# Side-chain swaps in a nanobody against a bacterial ATP-binding protein

The target was an ATP-binding protein from Betaproteobacteria.

Target sequence: MHWRIFCECAQDRNVIFYYEGYFSQTIIAAVSDAVKMRTEQVGAANTTRRKLFSSFIEMTQNIIHYSVDAYVTQDNRQFNNEVRHGSICISTQAGRFYLHCANPVNAAVAHQLQQKLEHLRSLTIDDIKREYKRTLRSETPDDSKGAGLGLLTVARDASAPLEFEFTPIENSDHMLFYLKATI

Starting nanobody, numbered sequentially along the chain: QVQLVESGGGLVQAGGSLRLSCAASGATVDDLFITWFRQAPGKEREFVAAVSAYSSGTTYLPSVKGRFTISRDNAKNTVYLQMSSLKPEDTAVYYCGGADTLADFLGGKYNYWGQGTQVTVSS

Predicted complex (target, then binder):
Amino acid sequence: MHWRIFCECAQDRNVIFYYEGYFSQTIIAAVSDAVKMRTEQVGAANTTRRKLFSSFIEMTQNIIHYSVDAYVTQDNRQFNNEVRHGSICISTQAGRFYLHCANPVNAAVAHQLQQKLEHLRSLTIDDIKREYKRTLRSETPDDSKGAGLGLLTVARDASAPLEFEFTPIENSDHMLFYLKATI
Amino acid sequence: QVQLVESGGGLVQAGGSLRLSCAASGATVDDLFITWFRQAPGKEREFVAAVSAYSSGTTYLPSVKGRFTISRDNAKNTVYLQMSSLKPEDTAVYYCGGADTLADFLGGKYNYWGQGTQVTVSS
């Protein structure tokens, strides 16, 4: 892709922030600051900024949870130093904010995610809100529950049903998982 | 304590029908996200169908959509999987799993499992 064409596409979609790479806490903090500054600059309402920030955090946690592309940091003396590859794009158009993320997943995970996201899409917003409250009353935290709660939180706060797509990665058994939230 | 018990499996000819039952105790089926899975020999367990705990929401594996129907009977505290137009490739052990919350379901956590029921479809 020619660099000028990339810049023109980003300008046409009012891209606020784009990152592709491994998601460390330092990267997440930097993106968070950039998003906060740009949403203030465009005059977004406080409610919209909170939903966008919350959805950004949950969508990056989804990348960390689901991405099959992992890199262990140089400090091997600490376990859990693994960071995960993905991308996130935040843009605005016609008064709405769009969060696009993508990461690679293995085929088994892709199939399971597709079925779960199709089920989530079949639910009403009232069903989603009810289940969110039910989950908060639960007394037993769990890592798998944490990932499911993230998707549920984004679905609750989005102004439209979540959009998703799975595409084959050339010369790989893996699929590229795309997720889009409209705030 | 919540328990799930599958029944209704058996041997059937291709093109035939079976109805599987997932009977719950210790919780009502309308408080659970019930999912049917199946596992053929040498293959990973795969999702077949799911029904929402409180709505008419259902989801199906594409290869069974239009042939299988999941339903909930609250009076009998049972979730059914009606299987029609059965094919040899539907041969598997069928399991029901129950998730307490939508978040558990979305995260792939099933709190309760049945022991399975064998379905064999002959050609």

Every structure and outcome here was a computed prediction, not an assay measurement.

## Phenylalanine 105 to tyrosine, glycine 108 to asparagine

With these two CDR3 swaps, predicted binding appeared enhanced. The starting nanobody had no reliable placement on the target. Now Tyr105 rested against target Lys116 and His119, making a backbone hydrogen bond to the first and a hydrogen bond to the second, while Asn108 hydrogen-bonded to target Gln112. Neither swap could be credited alone, and the variant became the running best.

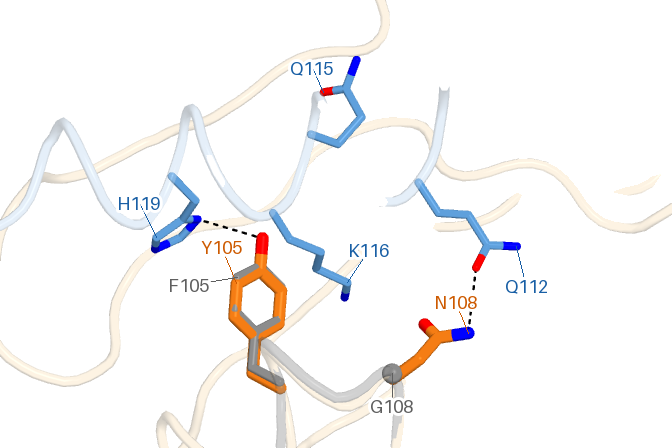
Phenylalanine 105 to tyrosine and glycine 108 to asparagine, old side chains gray and new ones orange, with target Gln112, Gln115, Lys116 and His119 in blue. Dashes in these pictures mark polar contacts in a single prediction; the text counts only contacts that most of the models share.

## Glycine 57 to glutamate

Owing to this CDR2 swap, the modelled complex weakened. Gly57 had grazed target His119 and Ser122, whereas Glu57 brushed target Glu118, possibly an unfavorable meeting of two acids. Binder Phe33 and Tyr60 lost contacts, and Tyr105 traded its hydrogen bond to target His119 for one to Gln115. Glycine stayed.

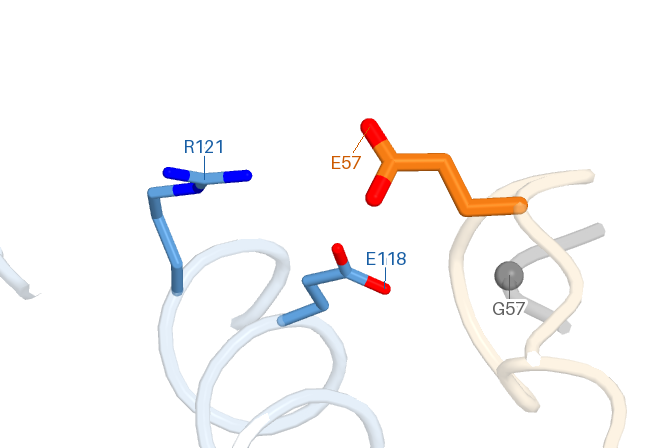
Glycine 57 to glutamate near target Glu118 and Arg121, with the old binder laid onto the new pose.

## Aspartate 31 to serine, tyrosine 54 to asparagine, tyrosine 105 to phenylalanine

For this variant, the predicted result was a large gain over the running best. In CDR2, Tyr54 had leaned on target Arg130, Glu131 and Arg134; the smaller Asn54 made just a backbone hydrogen bond to Arg130. Ser31 in CDR1 kept the backbone bond to target Arg134, and Phe105 kept its packing without the bond to target His119.

Binder Ser52 gained a hydrogen bond to that histidine, while Thr59 and Asn108 settled against target Glu118 and Lys116, respectively. This closer fit may have outweighed the backbone bonds lost at binder Tyr60 and Leu102. All three swaps were carried forward.

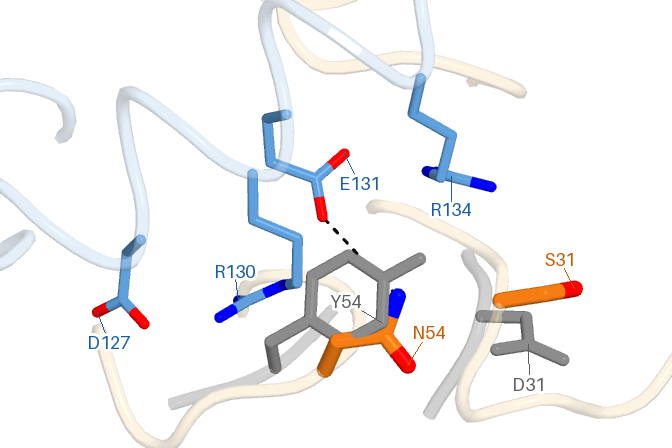
Tyrosine 54 to asparagine and aspartate 31 to serine, with target Asp127, Arg130, Glu131 and Arg134.

## Phenylalanine 33 to tyrosine, glycine 57 to alanine, asparagine 108 to tyrosine

Under these swaps, predicted affinity moved sharply downward, and the nanobody could no longer be placed reliably. Phe33 had rested on target Glu131, Gly57 had made only glancing contact, and Asn108 had hydrogen-bonded to target Gln112. Each replacement added bulk, so crowding was plausible, but none could be singled out. All were dropped.

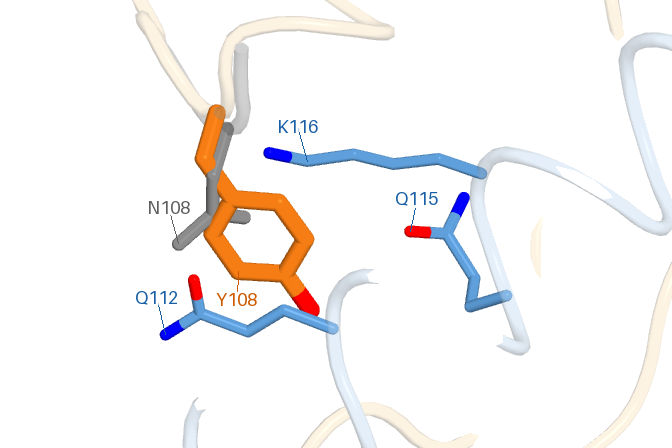
Asparagine 108 to tyrosine, with target Gln112, Gln115 and Lys116.

## Phenylalanine 33 to tyrosine, valine 51 to leucine

For predicted binding, this pair was detrimental. Tyr33 in CDR1 still lay against target Glu131 and added a hydrogen bond to it, while Leu51 in CDR2 only grazed target His119, as valine had. The contacts did not explain the loss. Neither swap was kept.

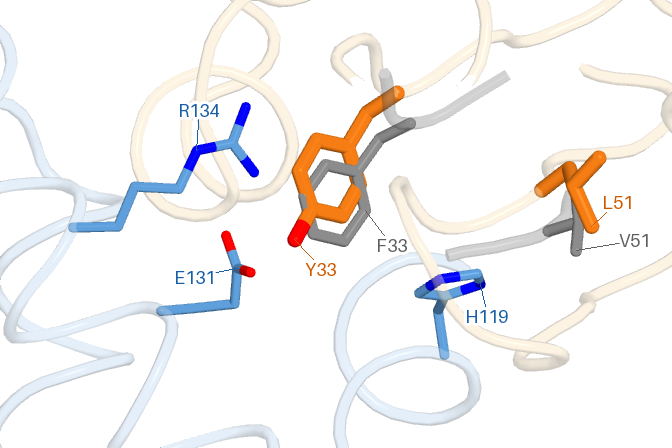
Phenylalanine 33 to tyrosine and valine 51 to leucine, with target His119, Glu131 and Arg134.

## Phenylalanine 105 to tyrosine

Predicted binding after this lone swap was essentially unchanged. Either ring lay against target Lys116 and His119. Tyrosine restored a hydrogen bond to that histidine and binder Gly57 added a backbone one, but binder Thr59 lost its own bonds there and its packing on target Glu118. The changes apparently cancelled, and Phe105 stayed.

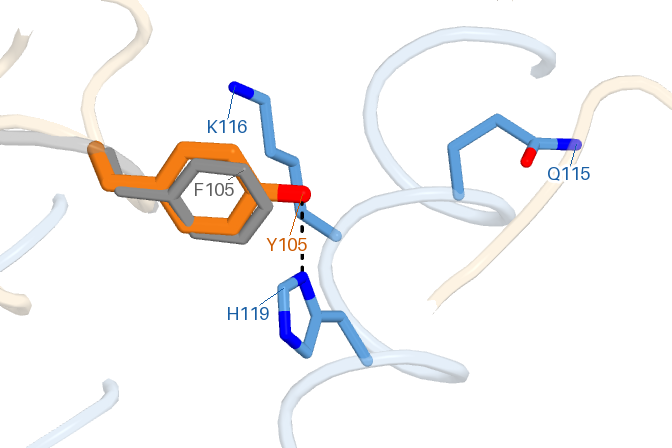
Phenylalanine 105 to tyrosine, with target Gln115, Lys116 and His119.

## Serine 31 to glycine, valine 51 to isoleucine

In the presence of these swaps, predicted binding appeared unaffected. Gly31 retained the backbone hydrogen bond to target Arg134, which needed no side chain, and Ile51 remained at the fringe of target His119. The running best stood.

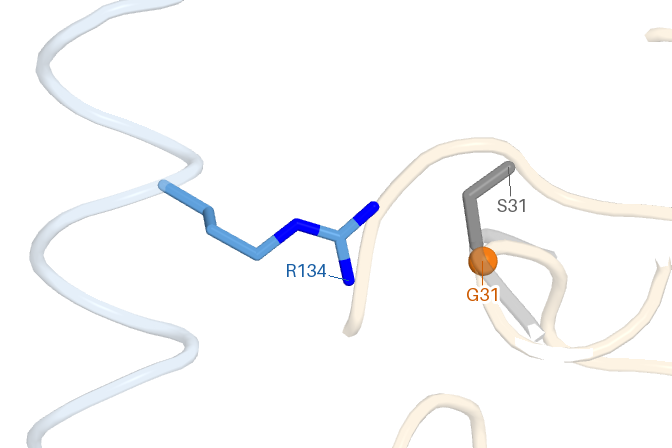
Serine 31 to glycine, with target Arg134.

## Threonine 59 to tyrosine

Owing to this CDR2 swap, the modelled complex weakened greatly and had no dependable arrangement. Thr59 had fitted against target Glu118 and His119, hydrogen-bonding to both the histidine's backbone and its side chain. Tyrosine carries its hydroxyl much farther out and probably could not reproduce that geometry. Threonine was retained.

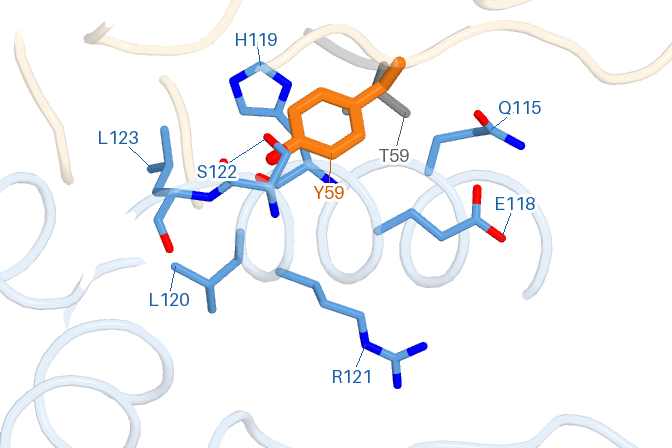
Threonine 59 to tyrosine, laid onto the earlier design's pose, with target residues including Glu118, His119 and Ser122.

## Leucine 102 to histidine, phenylalanine 105 to threonine

The computed result for this CDR3 variant was a large loss relative to the running best, with no credible placement. Leu102 had nestled against target Leu123, Glu131 and Leu152, and Phe105 against target Lys116 and His119. Making both more polar likely sacrificed hydrophobic packing. The pair was discarded.

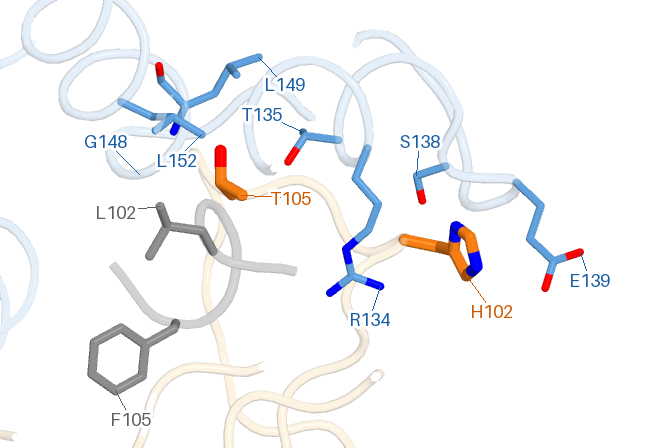
Leucine 102 to histidine and phenylalanine 105 to threonine, laid onto the earlier design's pose, with target residues including Thr135, Leu149 and Leu152.

## Serine 52 to glutamate, phenylalanine 105 to valine

Under this pair, expected affinity fell steeply, and the binding geometry became uncertain. Glutamate may have been too long to replace the hydrogen bond from Ser52 to target His119, and valine too short to span target Lys116 and His119 as the ring had. Neither was adopted.

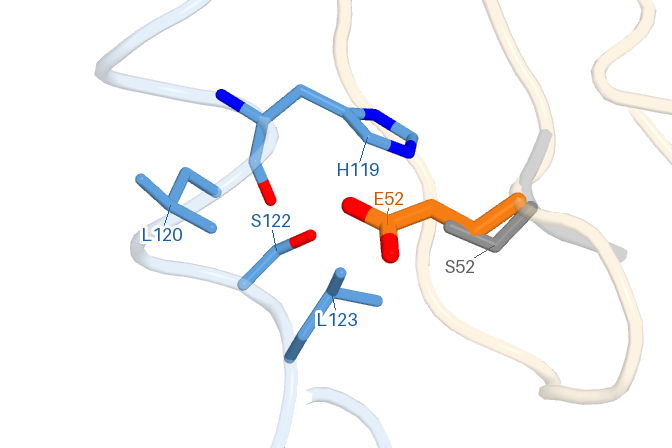
Serine 52 to glutamate, laid onto the earlier design's pose, with target His119, Leu120, Ser122 and Leu123.

## Aspartate 100 to glutamate, leucine 106 to tryptophan

For predicted binding, these CDR3 swaps were severely detrimental, leaving no trustworthy pose. Asp100 had made a backbone hydrogen bond to target Arg134. Leu106 had sat among target Lys116, Leu120, Gly148 and Leu152, a space perhaps too tight for tryptophan, though either swap could have been responsible. Both were dropped.

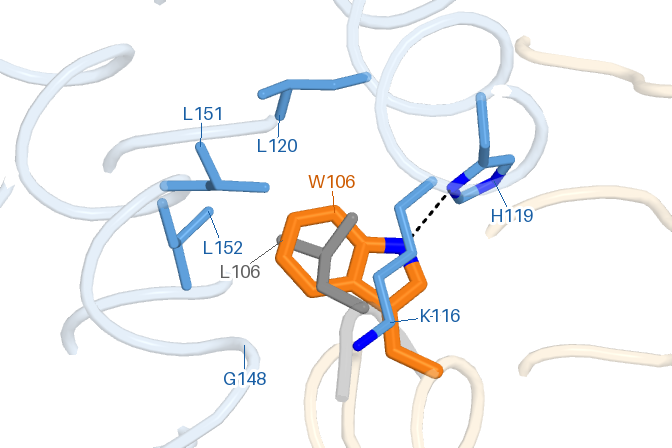
Leucine 106 to tryptophan, with target residues including Lys116, Leu120, Gly148 and Leu152.

## Serine 31 to aspartate, asparagine 108 to glycine

Predicted binding after these two reversions was reduced. Asp31 kept the backbone bond to target Arg134, but Gly108 gave up the hydrogen bond to target Gln112 and only skimmed Lys116. Binder Phe105 and Tyr110 also lost hydrogen bonds to that lysine. A new salt bridge from binder Lys109 to target Asp142 apparently did not compensate. The running best stood.

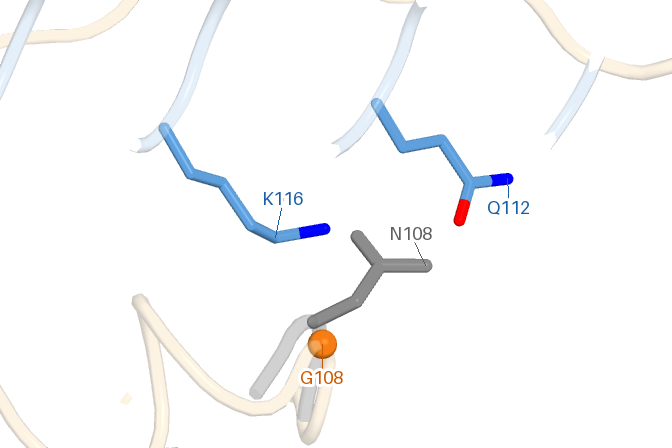
Asparagine 108 to glycine, with target Gln112 and Lys116.

## Asparagine 54 to arginine

In the presence of this swap, modelled binding appeared enhanced. In place of asparagine's backbone bond to target Arg130, Arg54 formed a salt bridge with target Glu131 and lay against Arg134. Those contacts seemingly outweighed the nearby positive charge of both target arginines and the loss of backbone bonds from binder Ser31 and Asp100. The variant became the running best.

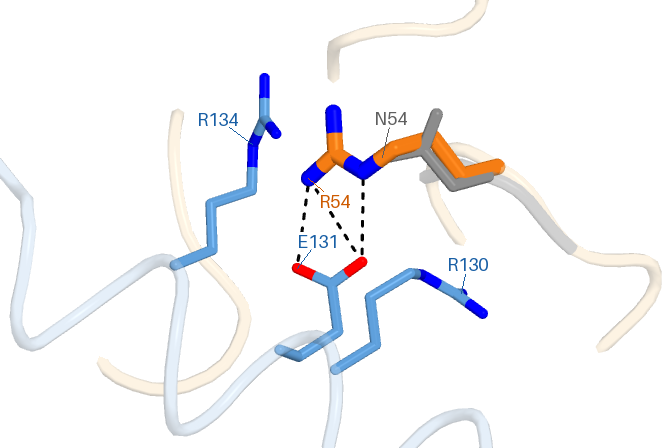
Asparagine 54 to arginine, with target Arg130, Glu131 and Arg134.

## Phenylalanine 33 to valine, glycine 57 to phenylalanine

Owing to this pair, the predicted complex weakened greatly. Phe57 reached well beyond glycine to lie on target Ser122, Leu123, Thr124 and Asp127. However, Val33 lost the packing on target Glu131, and binder Thr59 lost its bond to the backbone of target His119. The added surface seemed a poor trade, and both swaps were rejected.

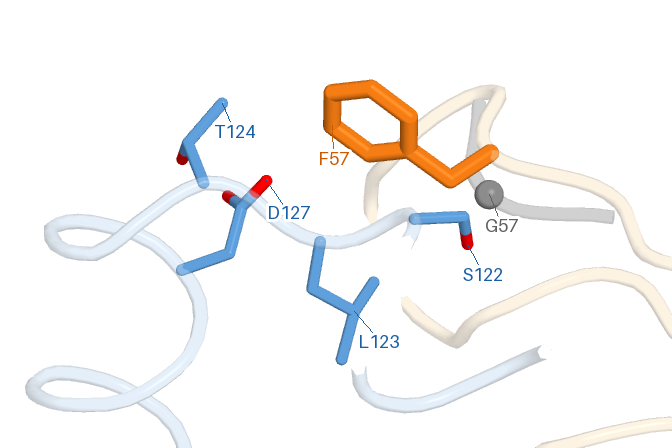
Glycine 57 to phenylalanine, with target Ser122, Leu123, Thr124 and Asp127.

## Serine 31 to aspartate, serine 56 to aspartate

For this variant, the computed result was a gain over the running best. Neither serine had touched the target consistently; Asp31 only brushed target Arg134, and Asp56 in CDR2 found no lasting partner. Direct contacts did not explain the gain, although longer-range attraction to the target's arginines was conceivable. Both swaps were carried forward.

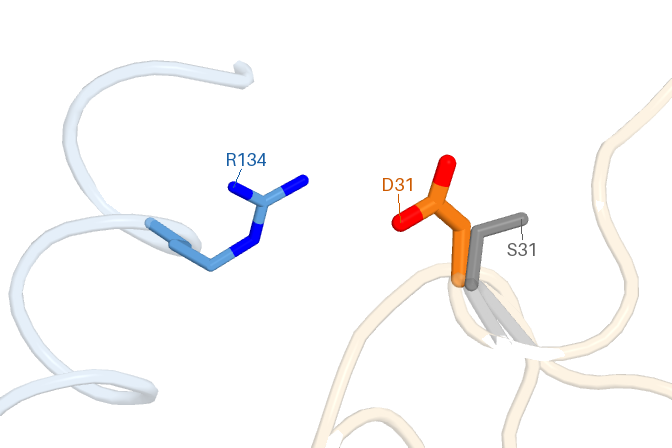
Serine 31 to aspartate, with target Arg134.

## Serine 52 to aspartate

Under this swap, predicted affinity dropped sharply. Asp52 pressed against target His119 without the hydrogen bond serine had made. Despite some new contacts elsewhere, binder Phe33 and Thr59 lost their packing on target Glu131 and Glu118, respectively. A small neutral hydroxyl seemed to suit this spot better than a carboxylate, and serine stayed.

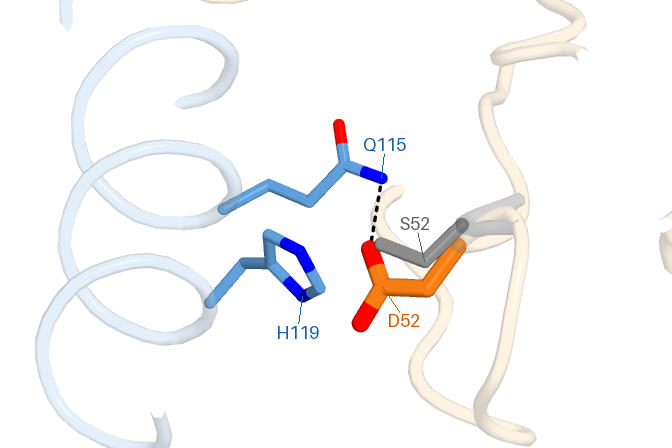
Serine 52 to aspartate near target Gln115 and His119, with the old binder laid onto the new pose.

## Serine 55 to isoleucine, leucine 106 to valine

For modelled binding, these swaps were strongly detrimental. Ile55 in CDR2 turned faint contacts with target Leu123 and Asp127 into packing. The shorter Val106 kept target Leu120 and Gly148 and picked up Leu151, but lost Lys116 and Leu152. Its reduced reach may have mattered, though Ile55 could not be ruled out. Neither was kept.

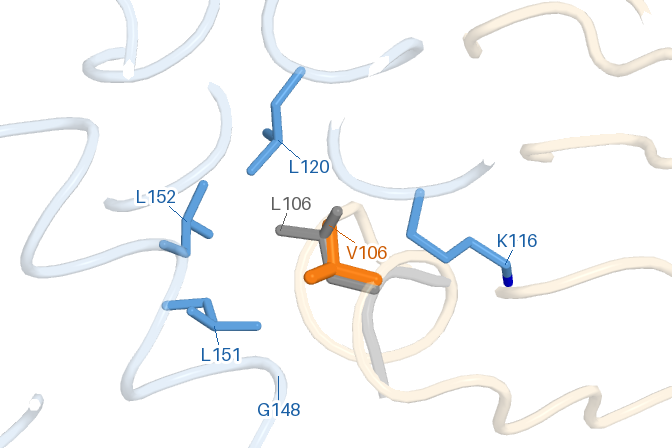
Leucine 106 to valine, with target Lys116, Leu120, Gly148, Leu151 and Leu152.

## The final design and what the target wanted

The overall best was the variant that introduced Asp31 and Asp56: QVQLVESGGGLVQAGGSLRLSCAASGATVDDLFITWFRQAPGKEREFVAAVSARSDGTTYLPSVKGRFTISRDNAKNTVYLQMSSLKPEDTAVYYCGGADTLADFLGNKYNYWGQGTQVTVSS

It had a confidently modelled interface and far better predicted binding than the start. Positions 31 and 105 had returned to their original residues, leaving three net swaps: tyrosine 54 to arginine, serine 56 to aspartate and glycine 108 to asparagine.

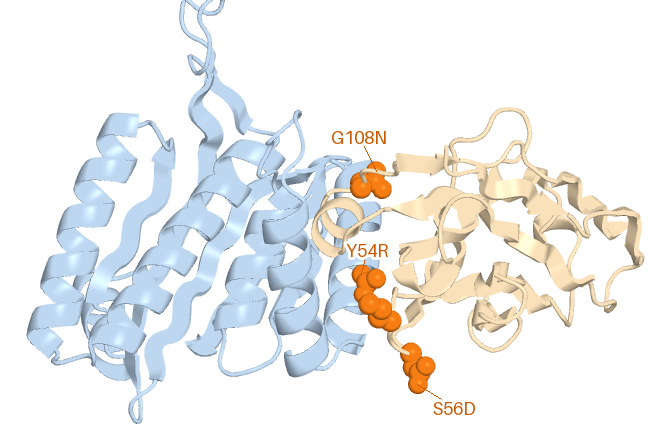
The whole final complex, target pale blue and binder pale orange, with side chains that differ from the start as orange spheres.

The predictions favored a hydrophobic CDR3, with leucines at 102 and 106 against target leucines and an aromatic ring at 105 across target Lys116 and His119. Polar contacts bordered this patch: binder Asn108 with target Gln112, Lys109 with target Asp142, and Tyr110 with target Lys116.

In CDR2, they favored short hydroxyl side chains at 52 and 59 to hydrogen-bond with target His119, and arginine at 54 to pair with target Glu131, on which binder Phe33 also rested. Aspartates at binder positions 31 and 56 helped as a pair.

The clearest things to avoid in the binder were an acid at 52 or 57 and a bulky ring at 59. Every variant that replaced binder Phe33, Gly57, Leu102, Leu106 or Asn108, or removed the ring at 105, also had weaker predicted binding, though most of those swaps were tested only in combination.